# Fitting a nanobody to ketosteroid isomerase

The surface that this nanobody came to cover on bacterial ketosteroid isomerase was built from the enzyme's N-terminal helices, their adjoining loops and a neighboring strand. It mixed aromatic and aliphatic side chains with charges of both signs.

Target sequence: MDKHTAILKKAYYAMNVRDVDTALSMMHPEVCWSNGTEGGYVQGVTNVRDYWAKQWSIIDPDVEPLQFTNEGNGKITVDVRQVIRDMHENVVSDDTLKHVFLMKDGLIASMEVHKHGN

Starting nanobody: QVQLQESGGGLVQPGGSLRLSCAASGFMQTTGETSWVRQAPGEGREWVSDIFSGSKWQFYADSVKGRFTIARDNVKNTLYLLMDSLKSDDTAVYYCARNDWASSIMWDGYYQHWGQGTQVTVSS

A model of the two together, with the target as the first chain:
């Protein structure tokens, strides 16, 4: 197992238990993070923190990493199962997606979401 | 004091099955990351599978996916590797190794604790 995959496993766990500080510590300060709510990207860890705070005030996502594929040159593709619940615990979506990470110097430089099998 | 002890290796024919065990003491297998890592003669170490931090999350190397199954018995504090459809390329010493997540990004020492290993030999 390569070190970037290990970092991503820990990042997924931290995000799912809402340990924001641990998750952000694995990101480049200028990280480019996909905005799944409005489209486009969120730039920088401060803005990612704000983005997650807003997101988790209206939905409760649970993102399970299923498979990691090291594409080389710092690129890792992750197949995920994302179950999103509303604030009343109703499931509003249950999808399989791809997250594409670019890793640089042991940190997450970017994350993109690619919908797969919709 | 943390200890890991593998067992269950042996000689088996291609297509055969084995179950490896990793008994743990001094920590709970439900914490941190516990992995199976193998080393074939003259090769570097190859990560095989892990089970992640009290969760149901299980991951496999592509070379073993669909053939190997990792499992944890929390009552016995024991990790298992169920190996089916064994091939000659699976011949190796199999280690149980643990990362406590206290030093999660120390690549020269990613695993703080190792078992002694158990030999698996697949030959006709």
């Amino acid at each position: 197992m390569d070190k970037h995959t290990a970092i991503l496993k820990k990042a997924y766990y931290a995000m799912n238990v809402r340990d924001v500080d641990t998750a952000l510590s694995m990101m480049h300060p200028e990280v480019c993070w996909s905005n799944g709510t409005e489209g486009g990207y969120v730039q920088g860890v401060t803005n990612v923190r704000d983005y997650w705070a807003k997101q988790w005030s209206i939905i409760d996502p649970d993102v399970e990493p299923l498979q990691f594929t090291n594409e080389g040159n710092g690129k890792i593709t992750v197949d995920v199962r994302q179950v999103i619940r509303d604030m009343h615990e109703n499931v509003v979506s249950d999808d399989t997606l791809k997250h594409v990470f670019l890793m640089k110097d042991g940190l997450i430089a970017s994350m993109e979401v690619h919908k797969h099998g919709n | 004091q943390v200890q890991l002890q593998e067992s269950g290796g042996g000689l088996v024919q291609p297509g055969g099955s084995l179950r490896l065990s990793c008994a743990a003491s001094g920590f709970m297998q439900t914490t941190g990351e516990t992995s199976w890592v193998r080393q074939a003669p003259g090769e570097g170490r190859e990560w095989v599978s892990d089970i992640f931090s009290g969760s149901k999350w299980q991951f496999y190397a592509d070379s073993v996916k669909g053939r190997f199954t990792i499992a944890r018995d929390n009552v016995k504090n024991t990790l298992y590797l169920l190996m089916d459809s064994l091939k000659s390329d699976d011949t190796a010493v199999y280690y149980c190794a643990r990362n406590d997540w206290a030093s999660s990004i120390m690549w020269d020492g990613y695993y703080q604790h190792w078992g002694q290993g158990t030999q698996v030999t697949v030959s006709s």

All structures and effects on binding described here were predicted by computer, and none was measured. Numbering is sequential along each chain and follows no antibody scheme, and residues belong to the nanobody unless assigned to the target. Each candidate was made from the running best, initially the starting nanobody, which could not be placed on the target with confidence.

## Trp107Gly

The first replacement removed the indole of Trp107 in CDR3, whose partners were unknown for lack of a dependable starting pose. The candidate underperformed in silico and was dropped. It had no reliable placement either, so no contacts explained the difference.

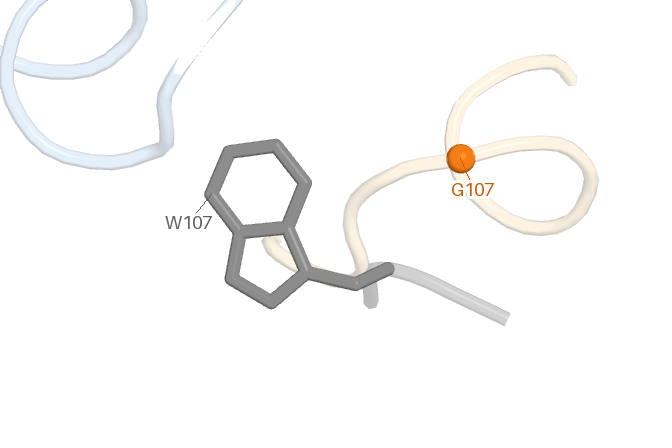
Trp107Gly is shown with the old side chain in gray and the new residue in orange, while target residues, blue in other close-ups, are too distant to be drawn. The close-ups each come from a single predicted structure, whose polar contacts are dashed; the text counts only contacts that most of the models share.

## Asp50Arg/Ser53Arg

Two arginines entered CDR2 in place of Asp50 and Ser53, neither of which had assignable contacts. The pair was computed to be unfavorable, and the start remained the running best. The pose was still uncertain. Added bulk or positive charge may have hurt, but the two replacements could not be judged separately.

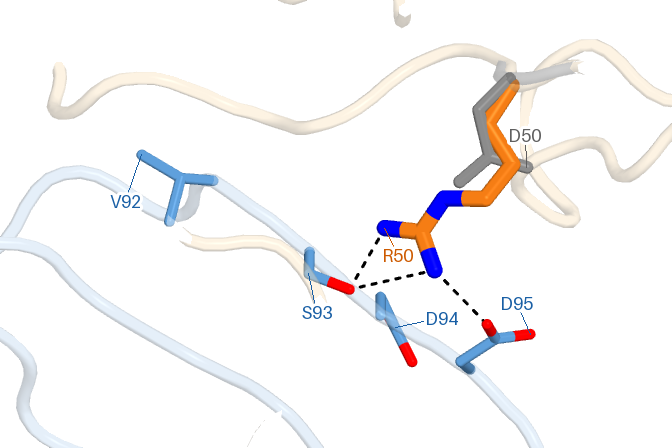
Asp50Arg is shown with target Val92, Ser93, Asp94 and Asp95.

## Ser53Leu

Ser53, still without known partners, was next changed alone to the larger, hydrophobic leucine. This was predicted to improve binding, and the candidate became the running best. The nanobody now had a credible pose, although Leu53 made no consistent contact with the target. An indirect effect on the shape of CDR2 was possible, but the contacts did not establish one.

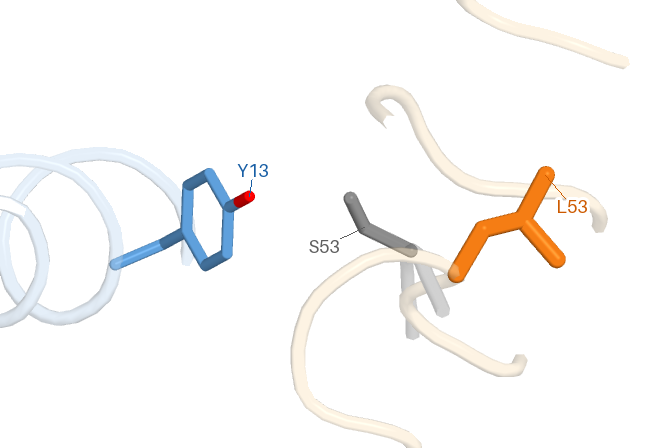
Ser53Leu is shown near target Tyr13.

## Asp108Arg

This replacement reversed the charge of Asp108, a CDR3 residue with no lasting hold on the target. It underperformed the running best in silico and was not kept. The complex could no longer be modelled reliably, which suggested that the aspartate mattered indirectly, perhaps through loop conformation or local charge.

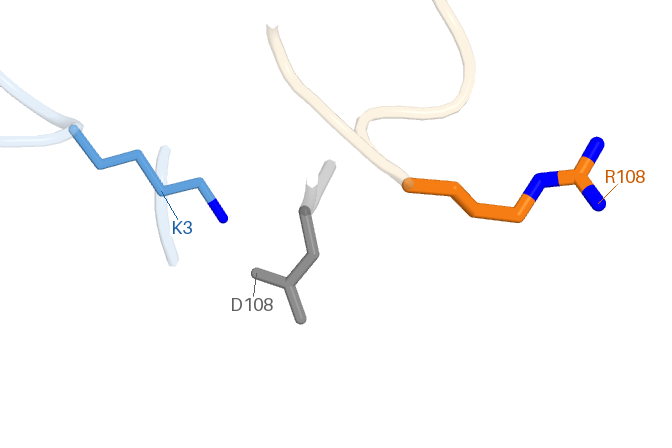
Asp108Arg is shown with target Lys3.

## Gly54Lys/Tyr110Glu

Lysine replaced Gly54 in CDR2, which grazed target Tyr13, and glutamate replaced Tyr110 in CDR3, which rested against target Met1 and Ala6. Together they were predicted to impair binding and were discarded. No convincing pose remained. Losing either the glycine's backbone freedom or the tyrosine's packing surface could have been responsible.

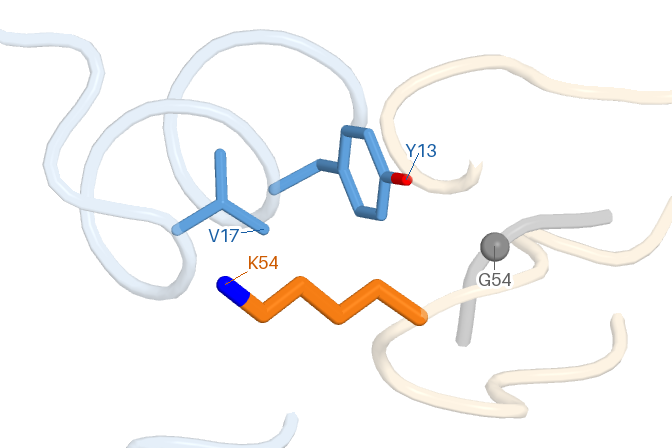
Gly54Lys is shown with target Tyr13 and Val17.

## Ala102Arg

Ala102 in CDR3, which made no persistent target contact, became a long, positively charged arginine. The candidate outperformed the running best in silico, so Arg102 was carried forward with Leu53.

Arg102 formed a salt bridge with target Asp19, and other contacts shifted too. Phe52 gained packing against target Tyr13, and Leu53 gained a backbone hydrogen bond to the same residue. Trp101 traded packing on target Lys10 for target Ala14, while Tyr110 gave up its packing on target Met1. Reaching a carboxylate that alanine could not engage probably helped settle the nanobody in this adjusted position.

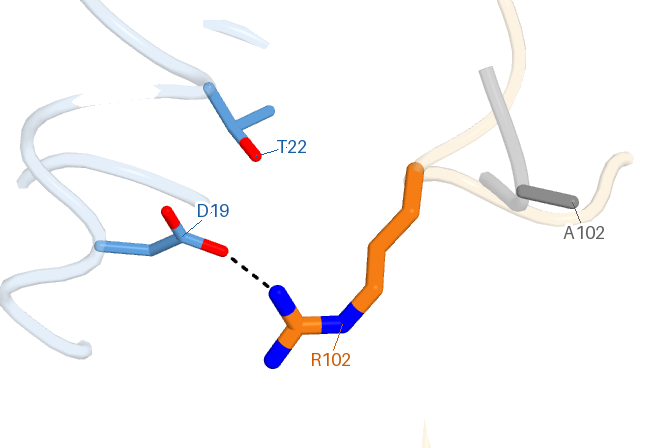
Ala102Arg is shown with target Asp19 and Thr22.

## Asp100Gln/Tyr110Glu

Both replacements lay in CDR3, where Asp100 only brushed target Lys10 and Tyr110 now lay against target Ala6 and Lys10. The combination was computed to be strongly unfavorable and was rejected. Its placement on the target became uncertain. Both candidates containing Tyr110Glu had lost ground, consistent with a need for the aromatic ring, but neither tested that replacement alone.

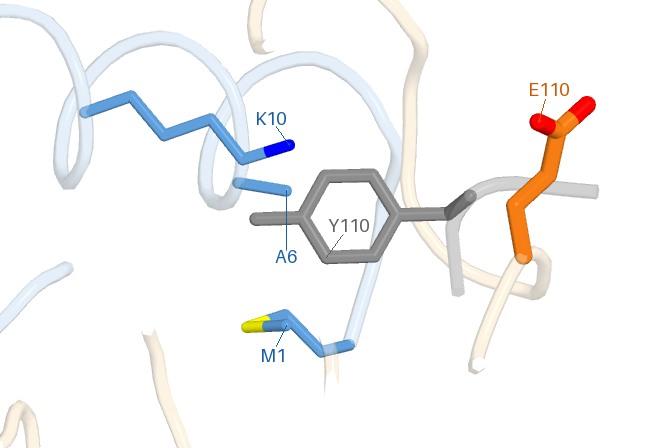
Tyr110Glu is shown with target Met1, Ala6 and Lys10.

## Phe52Tyr

A single hydroxyl was added to Phe52, the CDR2 ring that sat against target Lys9 and Tyr13. This was predicted to impair binding severely, and phenylalanine stayed. The candidate had no trustworthy pose. The ring may have occupied a snug site with neither room nor a hydrogen-bond partner for the extra oxygen.

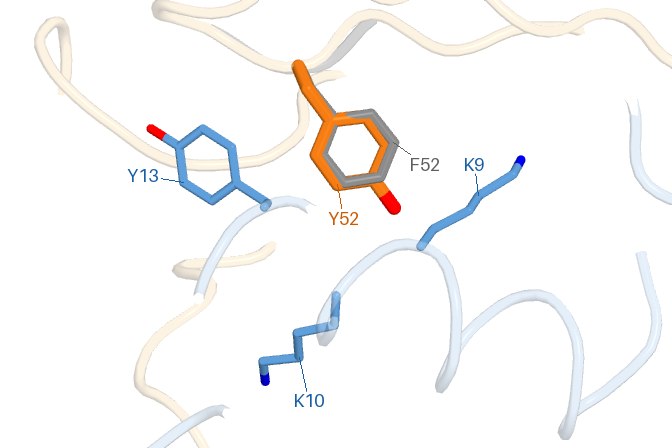
Phe52Tyr is shown with target Lys9, Lys10 and Tyr13.

## Trp101Tyr

Tyrosine next replaced Trp101 in CDR3, whose indole covered target Tyr13, Ala14, Val17, Asp19 and Thr22. The replacement was computed to be favorable and joined the running best. Tyr101 packed against the same residues and added a hydrogen bond to target Asp19. The smaller ring apparently sufficed for the nonpolar part of this patch, while its hydroxyl probably suited the acidic edge.

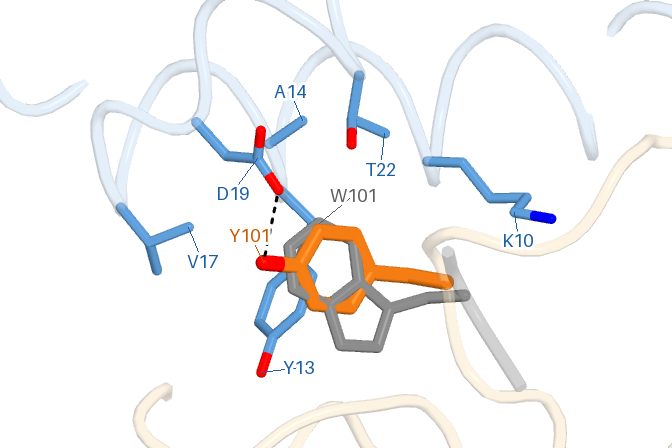
Trp101Tyr is shown with target Lys10, Tyr13, Ala14, Val17, Asp19 and Thr22.

## Leu53Pro/Asn99Asp

Proline replaced Leu53, which had a backbone hydrogen bond to target Tyr13, and aspartate replaced Asn99 in CDR3, which made only glancing contact with target Lys10. The candidate underperformed in silico, leaving the running best unchanged.

Asp99 formed a salt bridge with target Lys10, Lys56 formed another with target Asp62, and Tyr101 gained packing on target Lys10. Pro53 packed against target Tyr13, but the backbone hydrogen bonds to that tyrosine from position 53 and from Gly32 in CDR1 were gone. Proline restricts the backbone and lacks an amide hydrogen, so it may have disturbed an arrangement worth more than the new charge pairs.

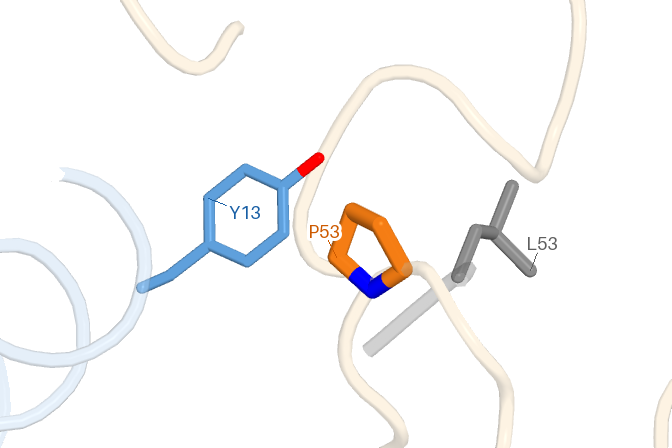
Leu53Pro is shown with target Tyr13.

## Trp57Met

A flexible methionine took the place of Trp57 in CDR2, which spanned target Tyr12, Tyr13 and Asn16 on the helix and target Glu64 and Pro65 on the strand. The candidate underperformed by a wide margin in silico and was set aside. It could not be positioned with confidence. A slender chain was probably a poor substitute for a broad, rigid ring bridging the two structural elements.

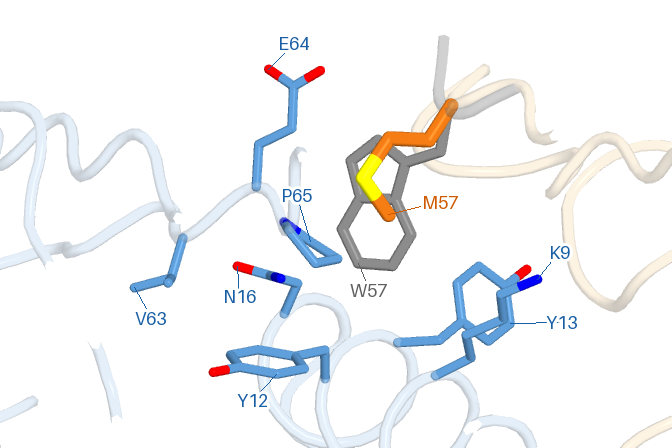
Trp57Met is shown with target residues including Tyr12, Tyr13, Asn16, Glu64 and Pro65.

## Leu53Trp/Trp57Phe

Here phenylalanine replaced Trp57 across that helix and strand, while tryptophan replaced Leu53, with its backbone hydrogen bond to target Tyr13. Binding was predicted to be greatly impaired, and neither replacement was retained.

Trp53 preserved the hydrogen bond, and Phe57 touched the same target residues as the indole had. Ser55 gained packing on target Tyr13 and Lys56 a salt bridge to target Asp62, whereas Trp107 lost its packing on target Lys3. These changes did not readily explain so large a penalty. Looser packing at position 57 and excess bulk at position 53 were both plausible.

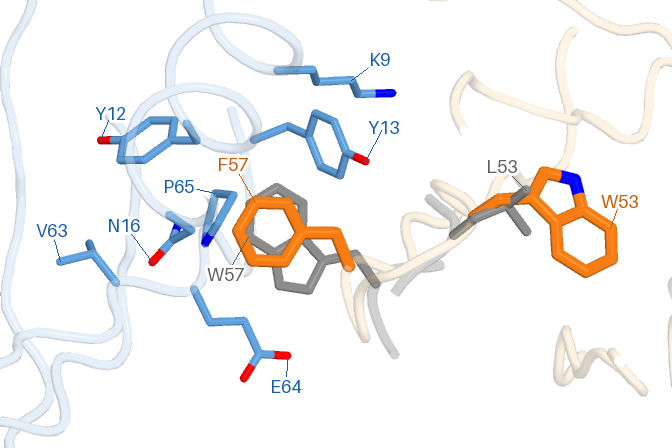
Leu53Trp/Trp57Phe is shown with target residues including Tyr12, Tyr13, Asn16, Glu64 and Pro65.

## Asn99Asp/Ser104Pro

Asn99Asp returned, this time with proline in place of Ser104. Both original CDR3 residues only skimmed target Lys10. The pair was predicted to improve binding and was carried forward.

Asp99 again formed a salt bridge with target Lys10, while Pro104 kept only marginal contact with it. This time the backbone hydrogen bonds to target Tyr13 survived, which strengthened the suspicion that Pro53 had caused the earlier setback. The gain could have come from the charge pair, a stiffer CDR3 or both, since neither replacement was tried alone.

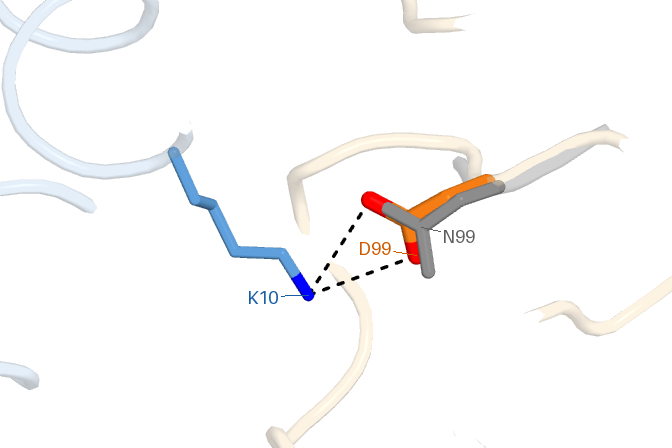
Asn99Asp is shown with target Lys10.

## Asp108Gly

Asp108, still without a stable target partner, lost its side chain altogether. The replacement was computed to be highly unfavorable, so aspartate remained. As with arginine at this position, the pose became unreliable. Direct contacts explained neither result, but both fitted a role for the aspartate in organizing CDR3 or complementing the lysine-rich target helix from a distance.

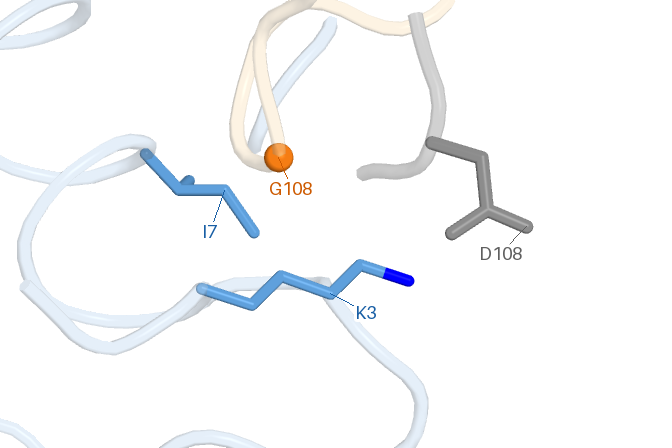
Asp108Gly is shown with target Lys3 and Ile7.

## Glu33Gln

Glutamine neutralized Glu33 in CDR1, which lightly touched target Met1. The candidate performed about as well as the running best in silico and did not displace it. Gln33 had no consistent target contact, suggesting that this charge contributed little.

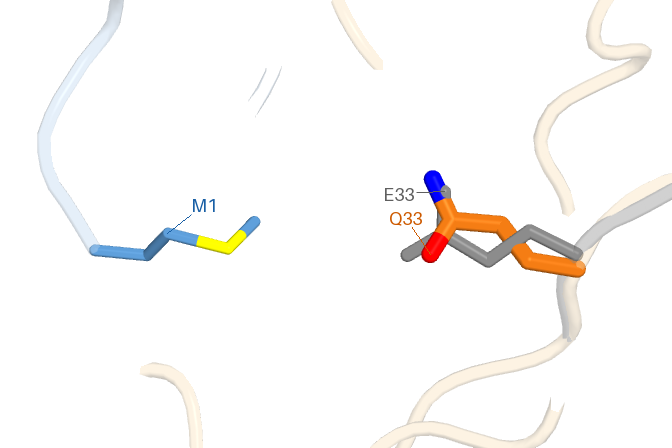
Glu33Gln is shown with target Met1.

## Ser53Leu/Asn99Asp/Trp101Tyr/Ala102Arg/Ser104Pro

The best design overall combined these five replacements. It far outperformed the start in silico, although its modelled interface was only moderately certain.

Final nanobody: QVQLQESGGGLVQPGGSLRLSCAASGFMQTTGETSWVRQAPGEGREWVSDIFLGSKWQFYADSVKGRFTIARDNVKNTLYLLMDSLKSDDTAVYYCARDDYRSPIMWDGYYQHWGQGTQVTVSS

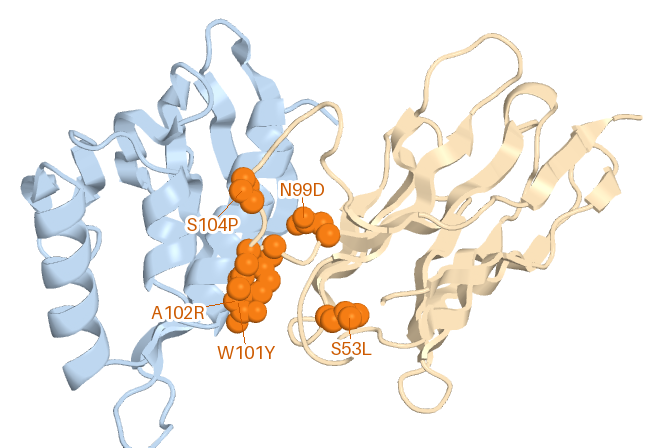
The whole final complex is shown with the target in pale blue, the nanobody in pale orange and side chains that differ from the start as orange spheres.

## What this target wants from a binder

The predictions favored a binder that enclosed target Tyr13, with packing from Thr31, Phe52, Trp57 and Tyr101 and backbone hydrogen bonds from Gly32 and Leu53. The choice of ring mattered: phenylalanine was preferred at 52, tryptophan at 57 and tyrosine at 101, where a hydrogen-bond partner was available. Around this center, the best design matched target charges, with Arg102 opposite target Asp19, and Asp50 and Asp99 opposite target Lys9 and Lys10, respectively.

Large hydrophobic side chains extended the modelled interface. Phe59 reached the target strand, and framework Trp47 joined Ile105, Trp107 and Tyr110 over the target's N-terminus and first helix, although Trp47, Phe59 and Ile105 were never varied.

The predictions argued against adding a hydroxyl at 52, shrinking Trp57 or Trp107, and replacing Asp108 despite its lack of direct contacts. Proline at 53 and glutamate at 110 also looked best avoided, though that evidence came only from paired replacements. New salt bridges accompanied predicted gains only when the backbone hydrogen bonds and aromatic side chains around target Tyr13 were in place.